The target is antibiotic biosynthesis monooxygenase from Hyphomicrobiales.

Target sequence: MAIKVVVQFKALKDRQEAFEAIMHSVSADLPGVSGCQGVEVLKDLDDACRFTLVESWENEAIHKAHIDGLIADGTWAMISGHLAEDPVSGYFQTL

Starting antibody Fv, numbered sequentially along each chain (H: marks heavy, L: marks light, and target residues have no prefix): VH: QVQLVESGGGVVRPGRSLRLSCAASGFPFKKVPMNWVRQAPGKGLEWVAYISVGSSSIYYRDSVKGRFTISRDDSKNTLYLQMNSLRTEDTAVYYCARFRVILTPDPEVAEKAYVWGLGTTVTVSS VL: DIVMTQSPLSLSVTPGEPASISCRSSQSLEELGLDLSVDWYLQKPGHSPQLLIYLVSKRFSGVPDRFSGSGSGTEYTLKISRVEAEDVGVYYCMQNDFITYTFGQGTKLEIK

Here is the predicted structure of the unmutated complex.
Amino acid sequence: MAIKVVVQFKALKDRQEAFEAIMHSVSADLPGVSGCQGVEVLKDLDDACRFTLVESWENEAIHKAHIDGLIADGTWAMISGHLAEDPVSGYFQTL
Amino acid sequence: QVQLVESGGGVVRPGRSLRLSCAASGFPFKKVPMNWVRQAPGKGLEWVAYISVGSSSIYYRDSVKGRFTISRDDSKNTLYLQMNSLRTEDTAVYYCARFRVILTPDPEVAEKAYVWGLGTTVTVSS
Amino acid sequence: DIVMTQSPLSLSVTPGEPASISCRSSQSLEELGLDLSVDWYLQKPGHSPQLLIYLVSKRFSGVPDRFSGSGSGTEYTLKISRVEAEDVGVYYCMQNDFITYTFGQGTKLEIK
């Protein structure tokens, strides 16, 4: 059953432009990942350092495997180095 | 098929201008940042300019600041480099390029994020 | 700005022998959160650059397994275990900080 992943990021002020470039790369590339059905990348109108991603995935297990891959190759650590706060995320079902 | 094709190179005298174009196809051009890279005869690769998605951030190497302007037209899938006040040291082959900003562990996605054009030659001489 | 310095700038290699090219960053990429942001290109004579290695160590599709990449911190290395005639060209490392990009000076590889 298809699921939504919602992720909220807060970038460090001095990494804002670099993190926004990362977010554009996610918007362009994530839909090509096996099991990903799409993504919307949203930038907060009031806080340029805040971003929200709404991702669509075939199922939770496939998304977990994607995240495990990012952790294993060091990509997640690299992304996290741009953040002021731990990301907030969750799995959702469309009503 | 992913492709970048540059045009607009030529021979000009110092102080003149040229506008380079780069036609993109086979990928979501409007969703990716783009670059110009040059290579002087017998020399190495040199990054020239960067333009973000939506043109919100633009960066240049120091030696071209104030003389070169990068721009994009997302409705035409075309990248531009306006080169004013050309100098002999600007003589090079100019490539447009897409580079990865971040990689996924999926190689089929990661590898499509790298694209180079064939290049267009600019010669600035008296 | 991060500077990438390649060595050697030129190699002459007997076919079948190994080659090693290093690229040193002016700042620790690991300390900057950029330690995966090193790619290697080969530019064959008369051609555009082509990607060999991305993410420091991952081979691009179709690149033979005699090519390998490694590194961390300030030191990044491309190795060719057995050089072949088709490997002739100029090798570049490239680093990005997600906004700007820096190439090494290039290493010309020739066959003895």
């Amino acid at each position: 059953m298809a699921i939504k992943v919602v992720v909220q990021f807060k970038a460090l002020k001095d990494r804002q432009e670099a993190f926004e470039a990362i977010m554009h790369s996610v918007s362009a590339d994530l839909p090509g990942v096996s099991g990903c059905q799409g993504v919307e990348v949203l930038k907060d109108l009031d806080d340029a350092c805040r971003f929200t991603l709404v991702e669509s995935w075939e199922n939770e297990a496939i998304h977990k495997a994607h995240i495990d891959g990012l952790i294993a190759d060091g990509t997640w650590a690299m992304i996290s180095g741009h953040l002021a706060e731990d990301p907030v995320s969750g799995y959702f079902q469309t009503l | 098929q992913v492709q970048l094709v540059e045009s607009g190179g030529g021979v000009v005298r110092p102080g003149r201008s040229l506008r380079l174009s780069c036609a993109a196809s086979g990928f979501p051009f409007k969703k990716v940042p783009m670059n110009w890279v040059r290579q002087a005869p017998g020399k190495g690769l040199e990054w020239v300019a960067y333009i973000s998605v939506g043109s919100s951030s633009i960066y240049y190497r120091d030696s071209v600041k104030g003389r070169f302007t990068i721009s994009r037209d997302d409705s035409k899938n075309t990248l531009y480099l306006q080169m004013n006040s050309l100098r002999t040291e600007d003589t090079a082959v100019y490539y447009c390029a897409r580079f990865r900003v971040i990689l996924t562990p999926d190689p089929e996605v990661a590898e499509k994020a790298y694209v180079w054009g064939l290049g267009t030659t600019v010669t600035v001489s008296s | 700005d991060i500077v990438m310095t390649q060595s050697p700038l030129s190699l002459s290699v007997t076919p079948g022998e190994p080659a090693s090219i290093s690229c040193r960053s002016s700042q620790s990429l690991e300390e900057l959160g950029l330690d995966l942001s090193v790619d290697w290109y080969l530019q064959k004579p008369g051609h555009s650059p082509q990607l060999l290695i991305y993410l420091v160590s991952k081979r691009f599709s179709g690149v033979p397994d005699r090519f390998s990449g490694s590194g961390s911190g300030t030191e990044y290395t491309l190795k060719i275990s057995r050089v072949e005639a088709e490997d002739v060209g100029v090798y570049y490392c490239m680093q990005n900080d997600f906004i700007t990009y820096t190439f090494g000076q290039g290493t010309k590889l020739e066959i003895k």

All structures and outcomes here are computed predictions, not experimental measurements.

Q: The H:I102P variant is predicted to bind better than the starting design. Agree or disagree?

A: Disagree; it is about equal, so the start remains the baseline. In CDR-H3, H:Ile102 rests against Ser25 and makes a backbone hydrogen bond to it, while proline only grazes Asp29. The pose shifts, breaking the H:Arg98 salt bridge to Asp29 but bringing H:Arg100 against Ser25 and H:Leu103 against Val26. The gains may offset the losses.

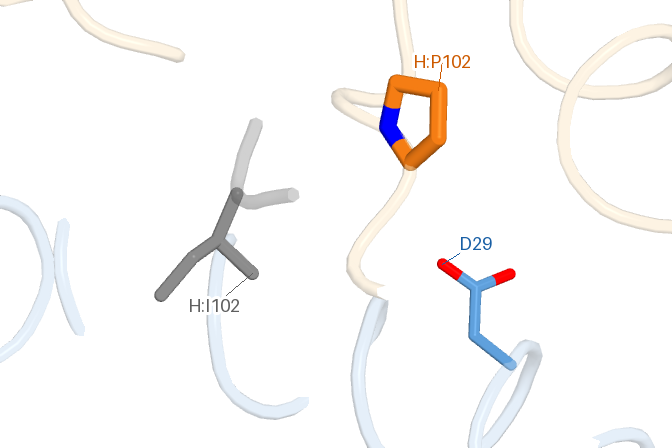
H:I102P near Asp29, with the old binder overlaid on the new pose, the old side chain gray, the new one orange and the target blue. Here and below, any dashes link polar atoms that lie close in one sampled model; the text follows the consensus of the predictions, so the two can differ.

Q: Up, down or flat: predicted binding after H:P33D?

A: Far up, and this variant becomes the baseline. H:Pro33 in CDR-H1 has no lasting target contact, whereas aspartate lies against His24 and hydrogen-bonds to it, a natural pairing of carboxylate and imidazole. The pose also shifts: H:Ser57 gains a hydrogen bond to Glu17, and the backbone bond to Ser25 passes from H:Ile102 to H:Val101. This rearrangement may share the credit.

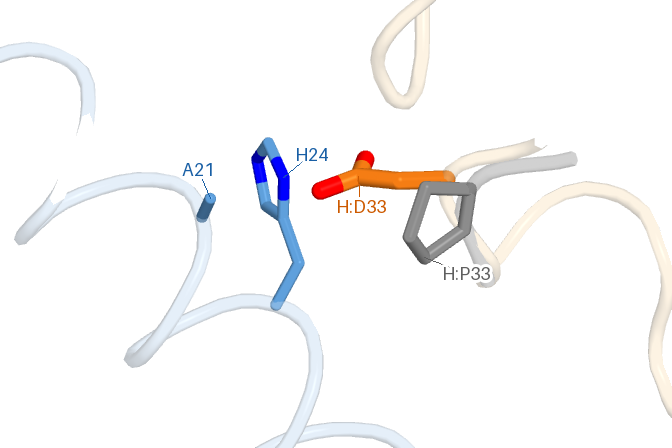
H:P33D beside Ala21 and His24.

Q: True or false: H:I102Q boosts the modelled affinity.

A: False; it stays level, and the baseline stands. Isoleucine and glutamine both merely brush Thr75. In this pose the side chain seems to contribute little, whether hydrophobic or polar.

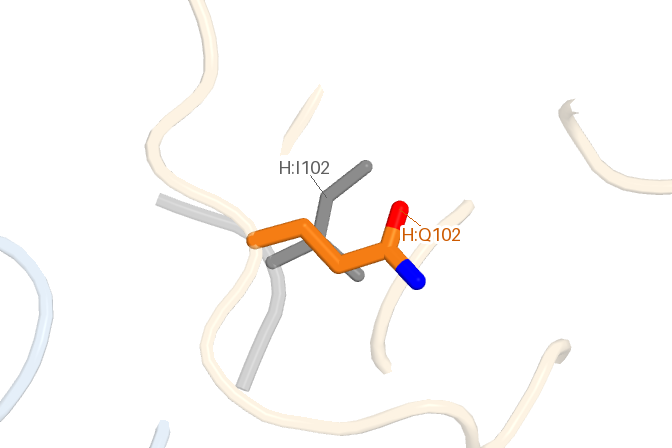
H:I102Q, with no target residue close enough to draw.

Q: Does H:D33E do anything to predicted binding?

A: Yes, it weakens it greatly, so aspartate stays. Glutamate loses the hold on His24 and only skims Ser25, and the bond from H:Ser57 to Glu17 goes too. A new salt bridge from L:Lys58 to Asp73 does not compensate. The charge is unchanged, so the extra methylene probably puts the carboxylate out of position.

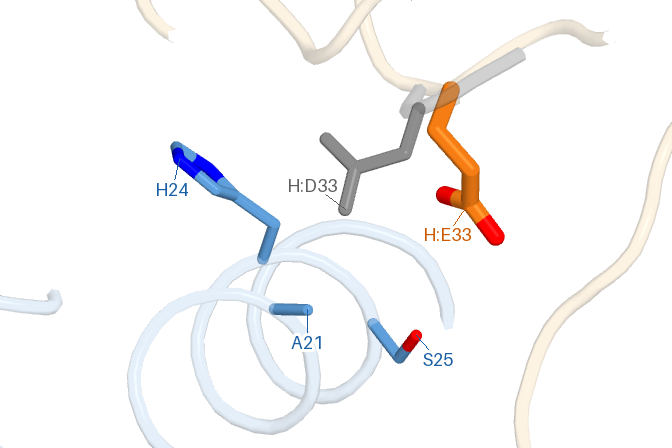
H:D33E with Ala21, His24 and Ser25.

Q: H:L103M gives a better predicted binder than the baseline. Agree or disagree?

A: Disagree; it does worse and is dropped. H:Leu103 in CDR-H3 nestles against Val26 and Leu30. Methionine keeps Val26 but trades Leu30 for Leu70 and Ile79, while H:Val101 loses its packing against Ile22 and Ser25. The longer, unbranched chain may reach farther at the expense of the loop's fit.

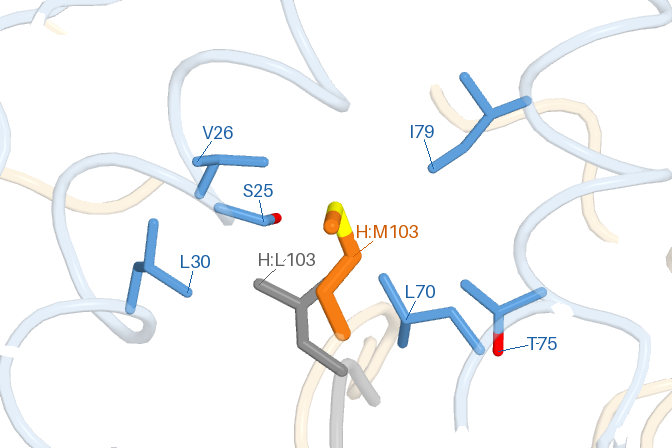
H:L103M among Val26, Leu30, Leu70 and Ile79.

Q: Is computed binding up, down or flat after H:I102N?

A: Flat, so isoleucine remains. Asparagine gives up the faint touch on Thr75 and finds no steady partner. H:Val101 loses its backbone bond to Ser25, but gains elsewhere, including H:Lys31 against Ala28 and L:Leu55 against Gly74, may balance that.

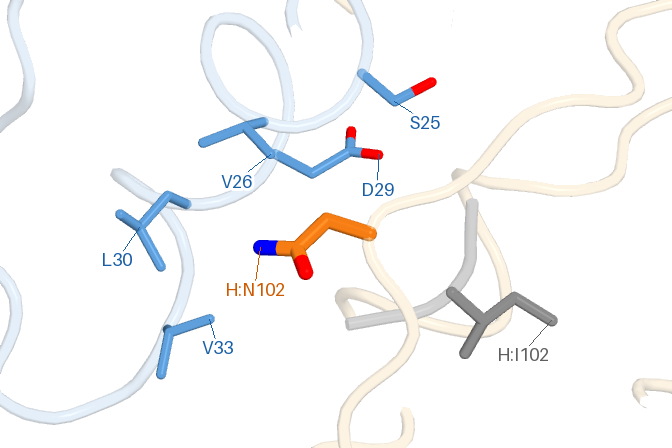
H:I102N with Ser25, Val26, Asp29, Leu30 and Val33.

Q: True or false: L:K58N raises the predicted affinity.

A: True, by a large margin, and the edit joins H:P33D in the baseline. L:Lys58 in CDR-L2 leans on Asp73. Asparagine keeps that contact and adds a hydrogen bond to the Asp73 backbone. The bond need not be the cause, since removing the long, charged lysine could itself be what helps.

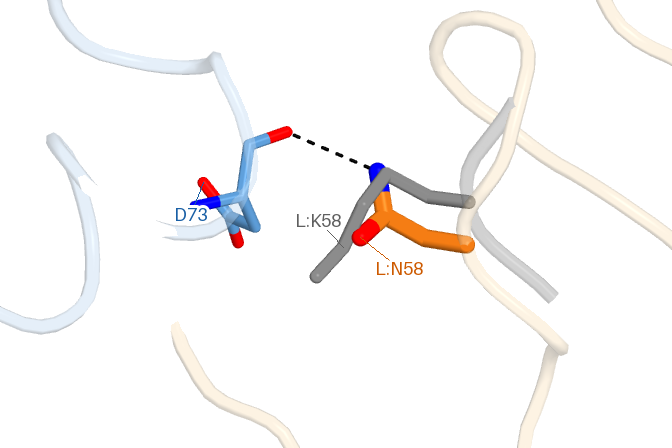
L:K58N next to Asp73.

Q: Does H:V101W change modelled binding at all?

A: Yes, it weakens it sharply, and valine is kept. H:Val101 in CDR-H3 fits against Ile22, Ser25 and Met78. Tryptophan retains these contacts and the backbone bond to Ser25, and also reaches Thr75, but H:Asp33 loses its hydrogen bond to His24. The bulky ring probably disturbs the surrounding fit.

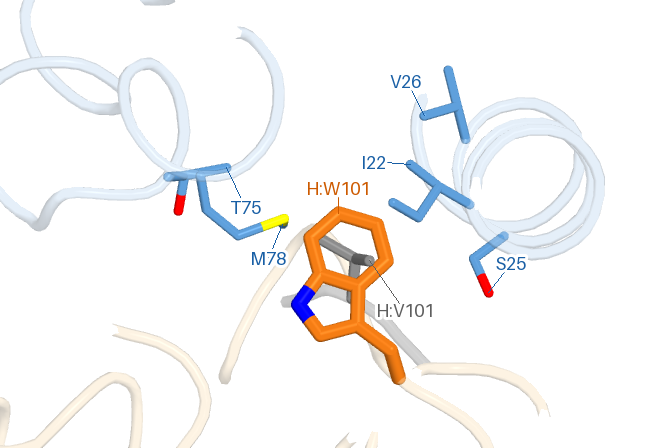
H:V101W among Ile22, Ser25, Thr75 and Met78.

Q: The L:L55S variant is expected to bind more tightly than the baseline. Agree or disagree?

A: Disagree; it fares far worse and is set aside. L:Leu55 in CDR-L2 covers Thr75 and Met78, while small, polar serine holds on to neither. Packing of H:Val101 on Ser25 and H:Leu103 on Leu30 also disappears, suggesting that this hydrophobic contact helps seat CDR-H3 as well.

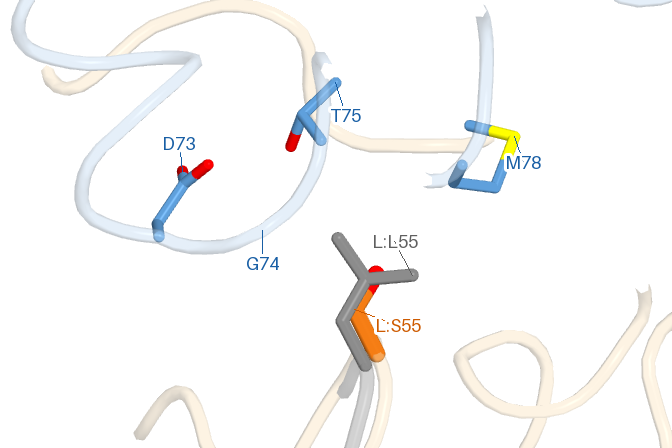
L:L55S with Asp73, Gly74, Thr75 and Met78.

Q: Up, down or flat: where does L:G33Q take predicted binding?

A: Flat, leaving the baseline unchanged. L:Gly33 in CDR-L1 has no stable target contact, and glutamine brings a backbone hydrogen bond with Arg15. Such a bond may be worth little more than the bonds to water it replaces.

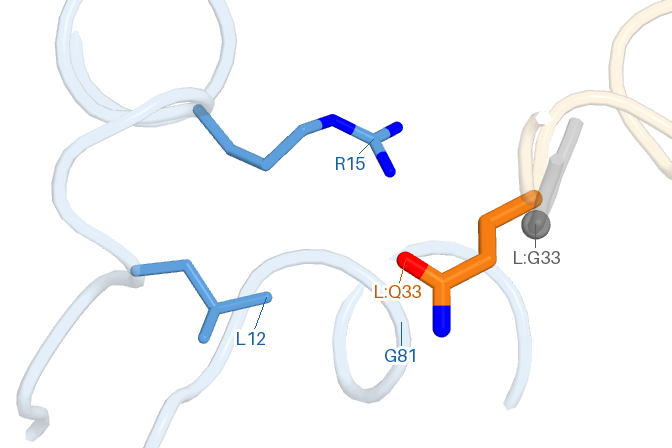
L:G33Q near Leu12, Arg15 and Gly81.

Q: True or false: with L:Asn58 now in place, H:D33E improves the computed affinity.

A: False; it falls steeply, and aspartate again stays. Glutamate hydrogen-bonds to Ser25 instead of His24. Although H:Ser52 and H:Ser56 pick up His24, H:Ser57 and H:Tyr59 lose their bonds to Glu17. The longer acid appears to pull this part of the interface out of register.

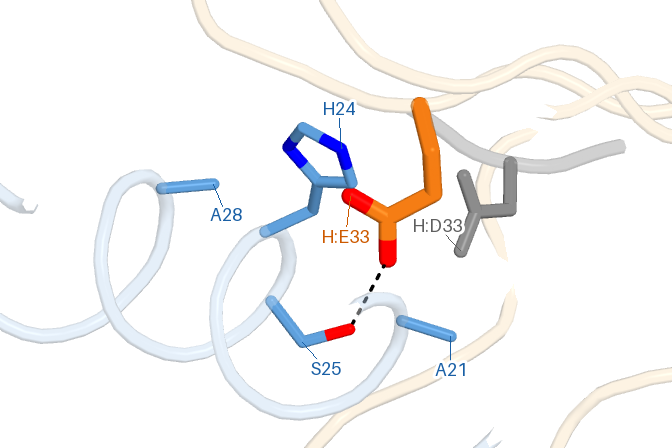
H:D33E with Ala21, His24, Ser25 and Ala28.

Q: Does H:D33S have any effect on predicted binding?

A: Yes, it weakens it, and the edit is not kept. Serine loses both the hydrogen bond and the packing with His24, and new contacts elsewhere, such as L:Tyr54 bonding to Asp73, do not make up the difference. Serine probably lacks the reach and charge that suit aspartate to this spot.

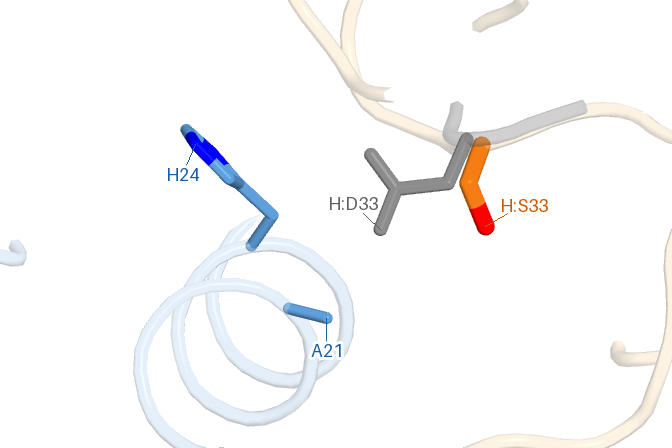
H:D33S beside Ala21 and His24.

Q: The H:R100G variant beats the baseline in predicted binding. Agree or disagree?

A: Agree, it does better and becomes the baseline. H:Arg100 in CDR-H3 forms a salt bridge with Asp29, whereas glycine scarcely meets Ser25. The contacts do not explain the gain. Possibly glycine lets the loop settle more easily, while H:Arg98 still pairs with Asp29.

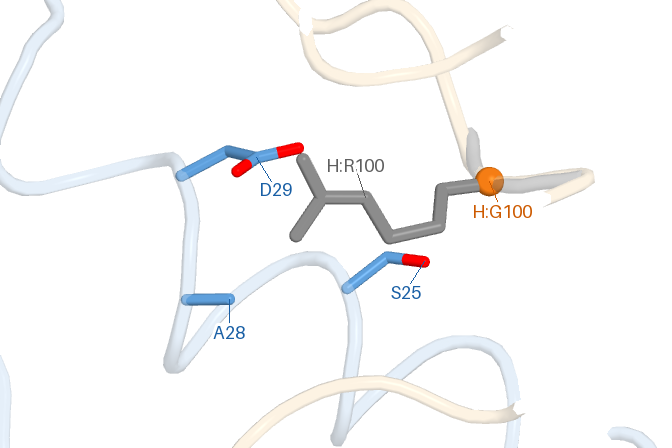
H:R100G near Ser25, Ala28 and Asp29.

Q: After H:V53A, is modelled binding up, down or flat?

A: Flat, so valine stays. Both side chains touch His24 from CDR-H2, and with alanine present H:Asp33 also meets Ala21. A methyl group seems to be enough here.

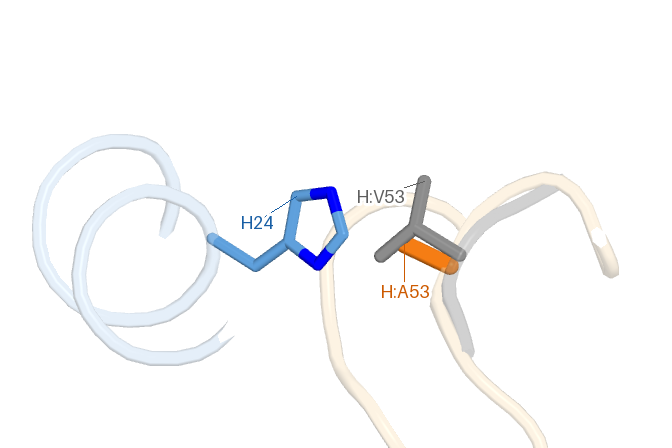
H:V53A next to His24.

Q: True or false: L:N58L increases the predicted affinity.

A: False; it holds level, and asparagine is retained. Leucine sits against Asp73 without the hydrogen bond to its backbone, so that bond appears dispensable. What asparagine and leucine share, and probably what matters, is that both are neutral and shorter than lysine.

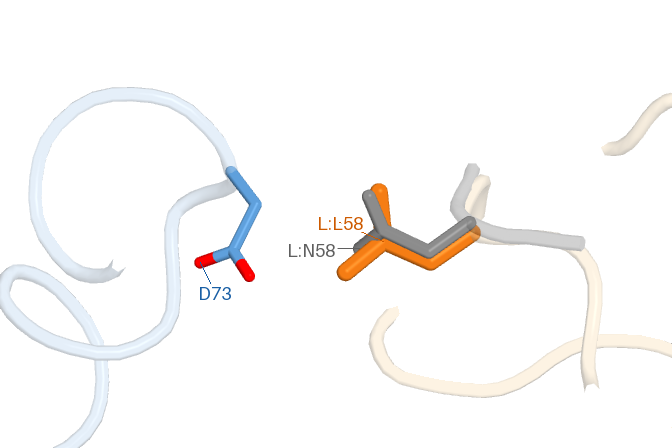
L:N58L next to Asp73.

The best design carries H:P33D, H:R100G and L:K58N. It has a confidently modelled interface and is predicted to bind far better than the start.

Final sequence: VH: QVQLVESGGGVVRPGRSLRLSCAASGFPFKKVDMNWVRQAPGKGLEWVAYISVGSSSIYYRDSVKGRFTISRDDSKNTLYLQMNSLRTEDTAVYYCARFGVILTPDPEVAEKAYVWGLGTTVTVSS VL: DIVMTQSPLSLSVTPGEPASISCRSSQSLEELGLDLSVDWYLQKPGHSPQLLIYLVSNRFSGVPDRFSGSGSGTEYTLKISRVEAEDVGVYYCMQNDFITYTFGQGTKLEIK

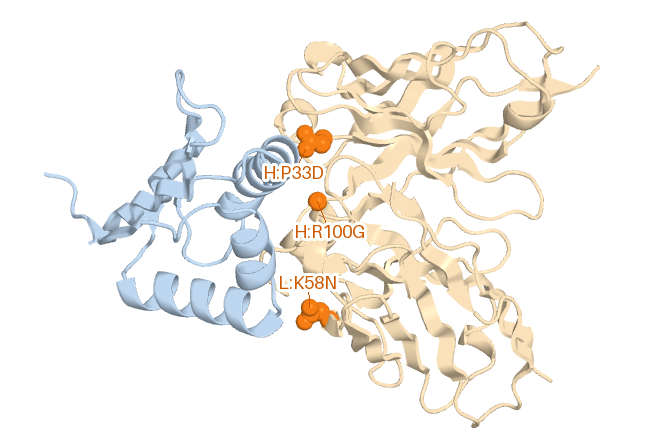
The whole final complex, with the target pale blue, the binder pale orange and the side chains that differ from the start as orange spheres.

Against this target, the predictions favor aspartate at H:33 facing His24, with H:Ser57 and H:Tyr59 bonding to Glu17 and H:Arg98 pairing with Asp29. They favor medium-sized, branched hydrophobic side chains on the helices: H:Val101 against Ile22 and Ser25, H:Leu103 against Val26 and Leu30, and L:Leu55 against Thr75 and Met78. L:Phe98 covers Ala18, Ile22, Met78 and His82, though no trial tests it. Neutral asparagine or leucine is preferred to lysine at L:58, and glycine to arginine at H:100, even though both positions lie near target aspartates.

H:53, H:102 and L:33 tolerate the replacements tried without benefiting. The predictions argue against lengthening or shortening H:Asp33, putting a bulky ring at H:101, swapping H:Leu103 for methionine, or making L:55 small and polar.